The binder covered a face of beta strands and flanking loops on its target, a glyoxalase-like domain-containing protein, where hydrophobic side chains lay among charged and polar ones. The binder was a 66-residue miniprotein with three helices, the first of which supplied most of the contacts. All structures and binding effects described here were predicted by computation, and none was measured.

Target sequence: MHKSRLGDLVIDCQGGNIDDHAAFWAGALGRTVEEKPKSPRYRRLYGKEGEIGILLQLVEHAPRVHLDIEADNPDREVERLETLGATIVSKLDRWTVMQATSGHRFCVVHPQLPGFEDAATEWDT

Starting binder: NRFAPFAEDPEYDARFLAQDMLGLMEENDPGARARLRELLAFLAEYKDRSPDLRYLYRAVKRYLAQ

Backbone model:
Amino acid sequence: MHKSRLGDLVIDCQGGNIDDHAAFWAGALGRTVEEKPKSPRYRRLYGKEGEIGILLQLVEHAPRVHLDIEADNPDREVERLETLGATIVSKLDRWTVMQATSGHRFCVVHPQLPGFEDAATEWDT
Amino acid sequence: NRFAPFAEDPEYDARFLAQDMLGLMEENDPGARARLRELLAFLAEYKDRSPDLRYLYRAVKRYLAQ
Repeated sequence: MHKSRLGDLVIDCQGGNIDDHAAFWAGALGRTVEEKPKSPRYRRLYGKEGEIGILLQLVEHAPRVHLDIEADNPDREVERLETLGATIVSKLDRWTVMQATSGHRFCVVHPQLPGFEDAATEWDT
Repeated sequence: NRFAPFAEDPEYDARFLAQDMLGLMEENDPGARARLRELLAFLAEYKDRSPDLRYLYRAVKRYLAQ
């Protein structure tokens, strides 16, 4: 038994100025940009409590969007996703990158955003 | 080296370096492989700062040896 939910939608921005990217997406989505970024490579866009998180990051690869799944037990969530046909691509200490059957890469992480317990789906398998 | 600015915070660099590594491996064109070599050079210098950076170093090195 464990819980998981969709956490962040991550906008991968190839090159350019991350603050310009953040201004565009914050304006487009009606969100606010974090005031004290922890890294030159990413910006969080704040929405309402419980909403999907939105994170922009500077990348060296082609532009894309990917999803982060939050789980209170990432190993159990990875196992569950494998039964659905996903495969492990890279397993870091606190973060697992997987590939979906559609070919999309996504991440399984520990909860990053508030509201996890209220929004998460509980899995018995 | 385009990855050098993140040396001051290797915990954050490891997370974002992993994303770059995987995206570049997926593209696998000559430009992406050149950027992976640049990433490998960065990781060779900093791999001892954390287990995640050492893992990424080994992963990029193995991939490029193919």

Each variant was made from the parent sequence, the best design up to that point, and its changes were carried forward only if it ranked better.

## Variant 1

F3R with F16Y ranked far worse than the starting binder. Loop residue F3 had rested against target E60, and F16 in helix 1 against target Y42 and Q57. Both replacements were more polar and may have disturbed this packing, but the variant could not be placed reliably on the target.

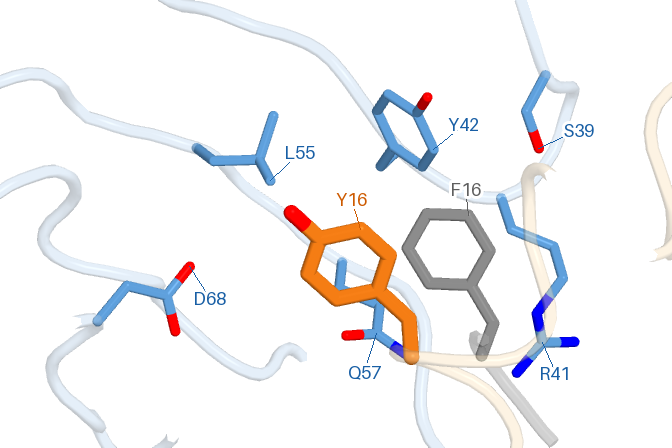
F16Y near target R41, Y42 and Q57, with the old side chain gray, the new one orange and target residues blue. In every panel, a dashed line is a polar contact in that particular model; the text goes by what most predictions agree on, which may be fewer bonds.

## Variant 2

Together, E27A and R35Y were predicted to weaken binding greatly. E27 in helix 1 had hydrogen-bonded to the backbone of target A62, while R35 in helix 2 held target E60 by a salt bridge and a backbone hydrogen bond. Alanine lacks a polar side chain and tyrosine a positive charge, which may explain why no dependable binding arrangement emerged.

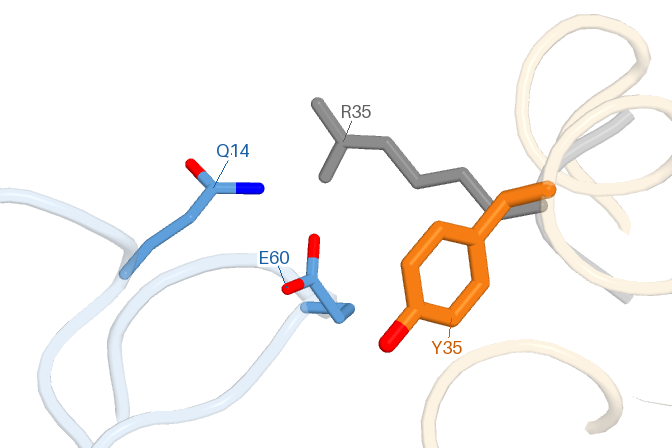
R35Y, overlaid on the parent's pose, near target Q14 and E60.

## Variant 3

The helix 1 changes D20Y and E26D ranked worse. Binder D20 had formed a salt bridge with target R41, as E26 had with target R64 and R105. Tyrosine removed one charge and aspartate shortened the other's reach, plausibly undermining these pairings, although the variant's placement was uncertain.

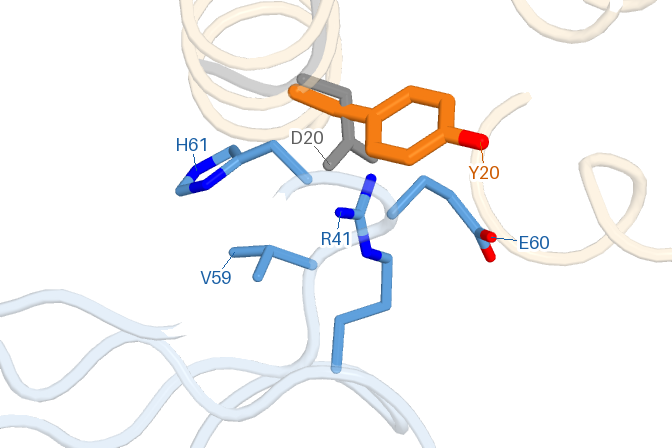
D20Y, overlaid on the parent's pose, near target R41, V59 and E60.

## Variant 4

R2P with D20Q was predicted to diminish binding. Loop residue R2 had paired with target E60, and binder D20 with target R41. Neither neutral replacement could form a salt bridge, a possible reason why the complex was poorly defined.

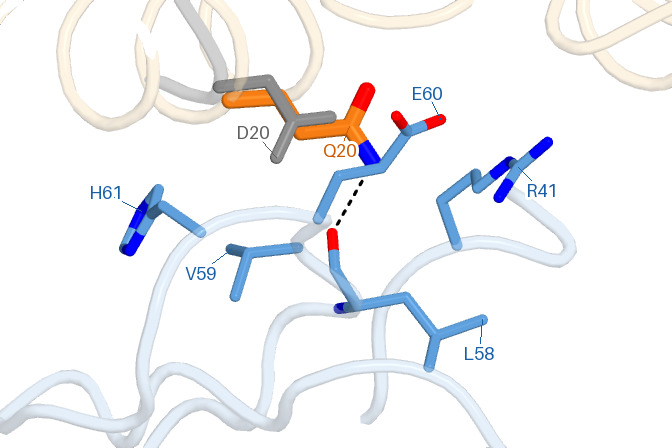
D20Q beside target R41, V59 and E60.

## Variant 5

R15V and G23Q, both in helix 1, were predicted to be very harmful in combination. R15 had lain against target W95, and G23 had just grazed target H61. Valine may have been too short, or glutamine too bulky, but no trustworthy model was available to decide.

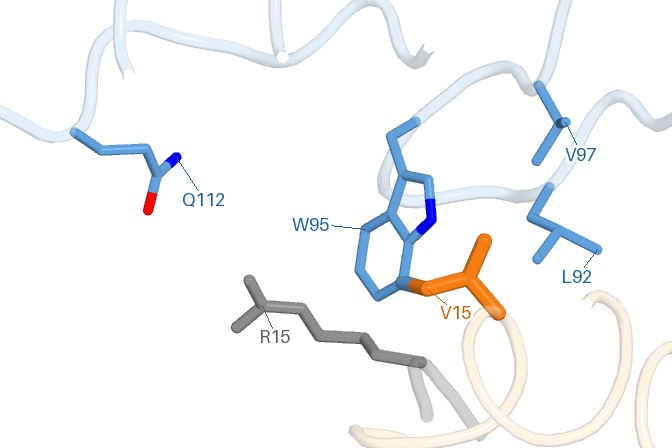
R15V near target L92, W95 and V97.

## Variant 6

With R15K and F16G in helix 1, the modelled interface improved, and this variant became the parent sequence. Where R15 had leaned on target W95, K15 also reached target C107 and V109 and formed a salt bridge with D68. Lysine suits such a site because its hydrocarbon stem can pack while its tip pairs with an acid.

G16 gave up the ring's contacts with target Y42 and Q57, but its backbone hydrogen-bonded to target R41. Binder P5 and A14 also gained contacts with target P40 and W95, respectively. Neither change could be credited alone.

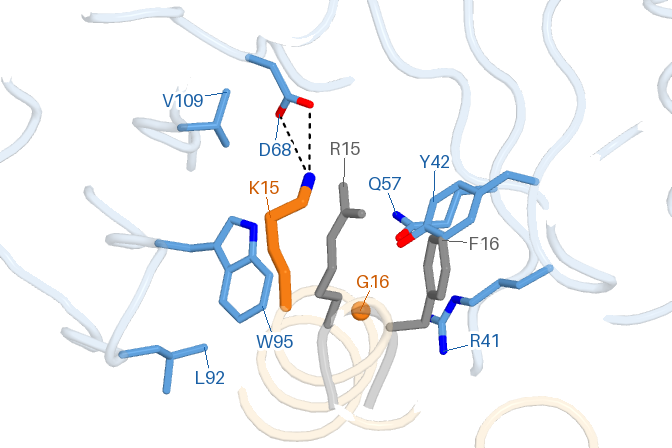
R15K and F16G among target R41, Y42, Q57, D68 and W95.

## Variant 7

K15R with R35D ranked far worse than the new parent sequence and gave no credible complex. Arginine may have fitted less well than lysine between target D68 and W95. Binder R35 had only brushed target Q14 and E60 in this parent, but an aspartate there could have repelled E60.

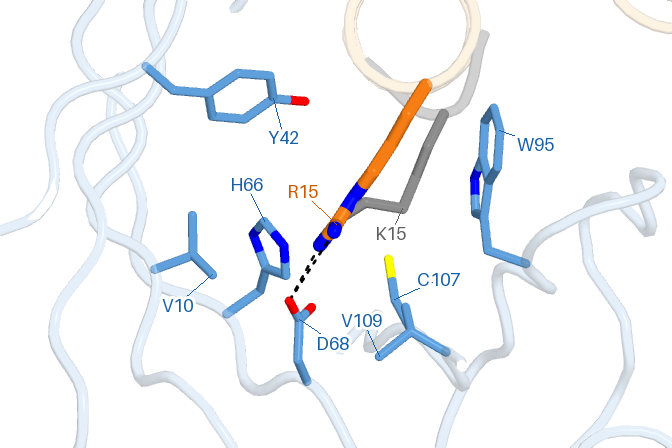
K15R near target D68, W95, C107 and V109.

## Variant 8

The pair G16D and D20M was predicted to weaken binding. Binder D16 hydrogen-bonded to target Y42 and touched Q57, replacing glycine's backbone bond to target R41. Binder M20 lay against target V59 and H61 but lacked aspartate's bonds to R41 and the E60 backbone. The new contacts apparently did not repay these losses.

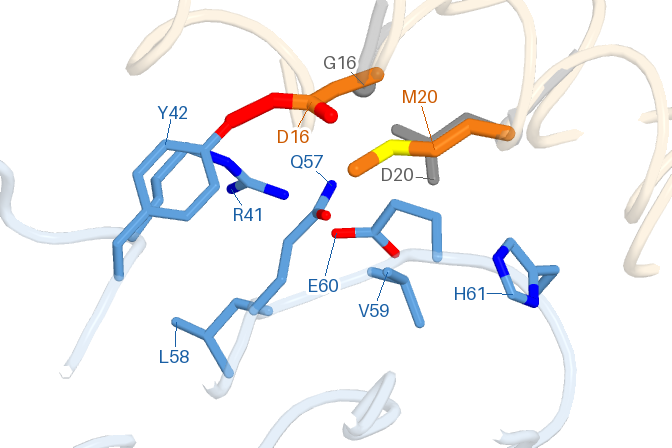
G16D and D20M among target R41, Y42, Q57, V59 and H61.

## Variant 9

The modelled interface deteriorated sharply with D20I and D52L. Binder D20 had bonded to target R41 and the E60 backbone, and D52 in helix 3 to the backbone of target D93. Hydrocarbon side chains cannot make such bonds, perhaps explaining why the binder found no settled position.

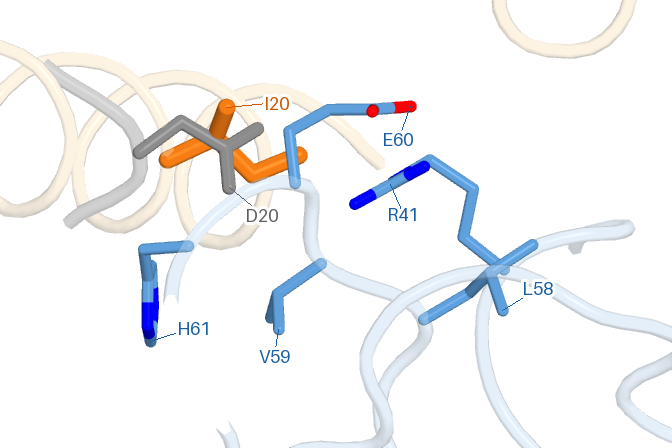
D20I beside target R41, V59 and E60.

## Variant 10

Combining Q19Y with E27I was predicted to be harmful. In helix 1, Y19 kept glutamine's hydrogen bond to target H66 and added packing against V97 and C107, but lost the bond to Q57. Binder I27 lost glutamate's hold on target H61 and A62. Extra packing seemingly failed to make up for the polar contacts.

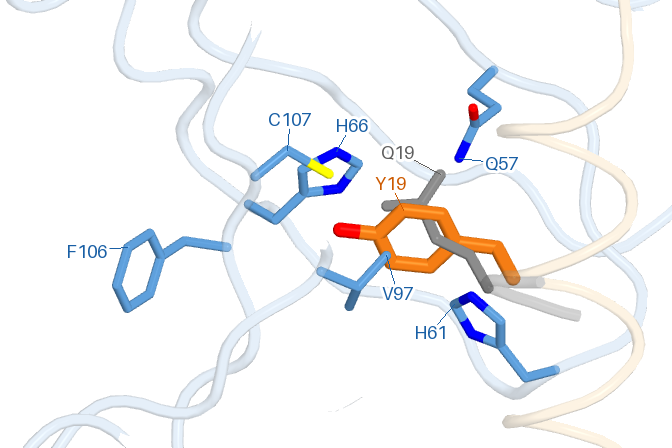
Q19Y among target Q57, H66, V97 and C107.

## Variant 11

The loop changes R2P and N28D ranked far worse, leaving the binding geometry unresolved. Proline could not keep R2's salt bridge to target E60. Binder N28 had made no consistent target contact, so the contacts did not explain any part it played.

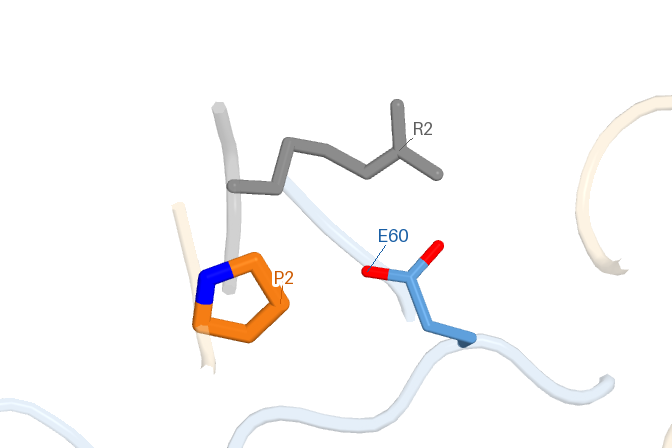
R2P, overlaid on the parent's pose, near target E60.

## Variant 12

F6Y with A59M was predicted to boost binding greatly, and both changes entered the parent sequence. Loop residue F6 had touched target R41, whereas Y6 lay against both P40 and R41. Position 59 in helix 3 made no lasting target contact before or after, and binder A14 lost its contact with target W95. These small shifts hardly explained so large a gain; methionine may have helped the binder's own packing.

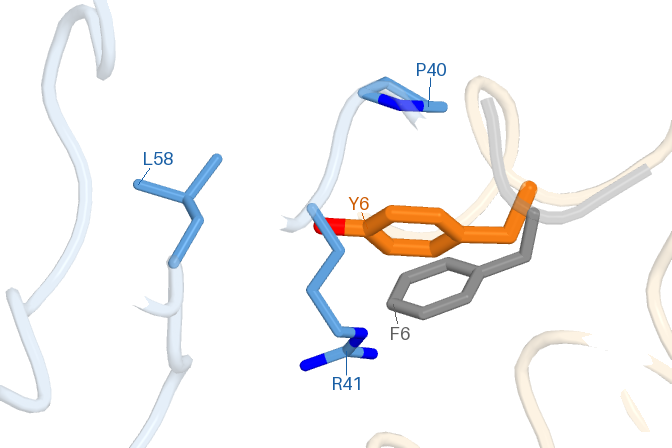
F6Y near target P40, R41 and L58.

## Variant 13

L24K with E27S ranked far worse than the updated parent sequence. In helix 1, K24 rested on target E60 as leucine had, but S27, probably too short, lost the contacts with target H61 and A62. Salt bridges from binder D13 to target R41 and from binder E26 to target R64 also disappeared, suggesting a wider loosening.

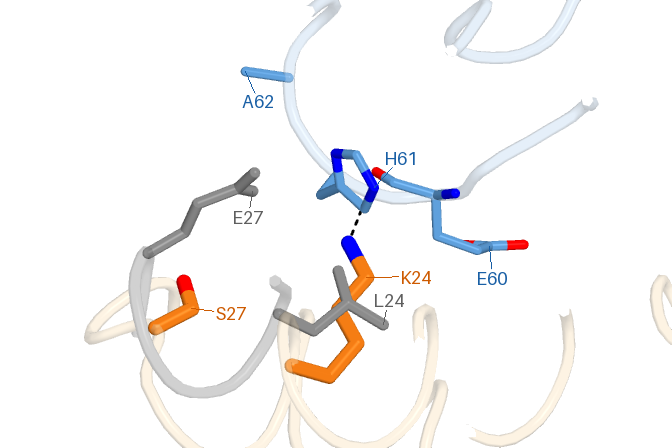
L24K and E27S beside target E60, H61 and A62.

## Variant 14

R2H and D20Q together were predicted to diminish binding substantially. Binder H2 still touched target E60, and Q20 kept the hydrogen bond to its backbone. However, position 20 lost its salt bridge to target R41, and binder Q19 its bond to target Q57. This suggested that aspartate's charge mattered beyond its hydrogen bonding.

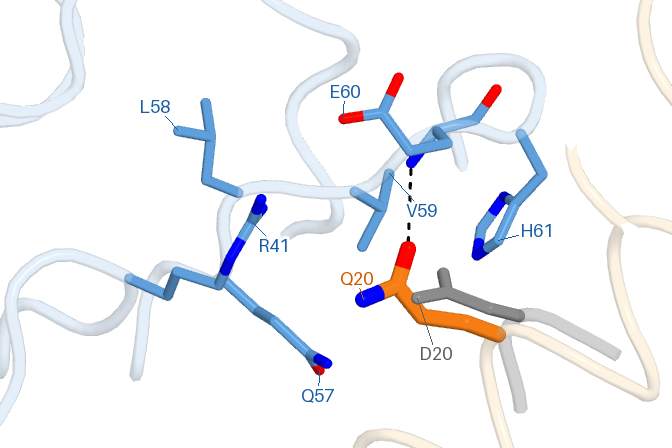
D20Q among target R41, V59, E60 and H61.

## Variant 15

With L22E and E27G, the modelled interface deteriorated markedly. L22 in helix 1 had nestled against target V89, V97 and R105. Glutamate kept only V89 of these and hydrogen-bonded to target S90, its charge probably ill suited to the valines. Binder G27 lost the contacts with target H61 and A62, and binder E26 again parted from target R64.

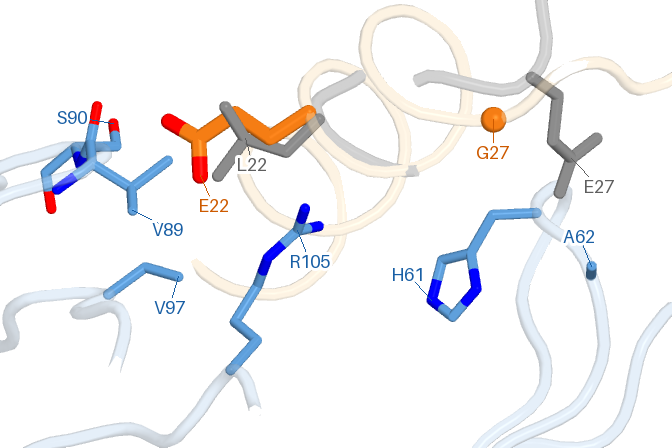
L22E and E27G near target H61, A62, V89, S90 and V97.

## Variant 16

Y6F with Q19N ranked far worse. Binder F6 retained tyrosine's contacts with target P40 and R41, whereas N19, one methylene shorter than glutamine, lost the hydrogen bonds to target Q57 and H66. The shortening was the likelier cause, although the two changes were not separated.

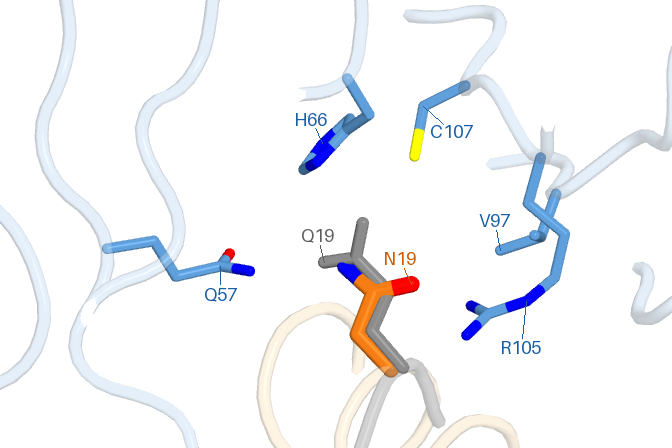
Q19N near target Q57, H66 and C107.

## What the target wanted from a binder

The best design was variant 12, which carried F6Y, R15K, F16G and A59M and ranked far better than the starting binder, with a confidently predicted interface.

Final binder: NRFAPYAEDPEYDAKGLAQDMLGLMEENDPGARARLRELLAFLAEYKDRSPDLRYLYRMVKRYLAQ

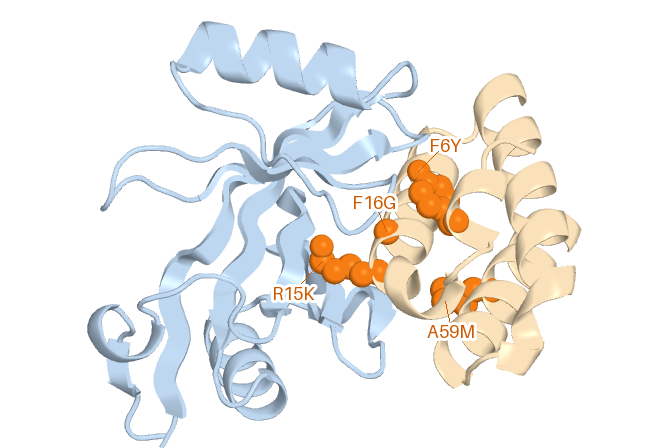
The final complex, with the target pale blue, the binder pale orange and side chains that differ from the start as orange spheres.

The predictions favored a first helix whose charges complemented the target's: lysine at 15 for target D68, aspartates at 13 and 20 for target R41, and glutamate at 26 for target R64 and R105. They also favored glutamine at 19 spanning target Q57 and H66, leucine at 22 against target V89 and V97, and glutamate at 27 reaching the backbone of target A62.

Around this helix, an aromatic ring at binder position 6 covered target P40 and R41. Binder R2, F3, L24 and R35 gathered around target E60, while binder D52 and Y55 met the target loop at L92 and D93. Glycine at 16 and methionine at 59 accompanied the gains, but because changes always came in pairs, each single-position preference remained an inference.

The predictions disfavored variants that removed the acid at binder position 20 or 27, put a charge at 22, or shortened or enlarged the glutamine at 19. On this surface, added packing was not predicted to compensate for lost salt bridges and hydrogen bonds.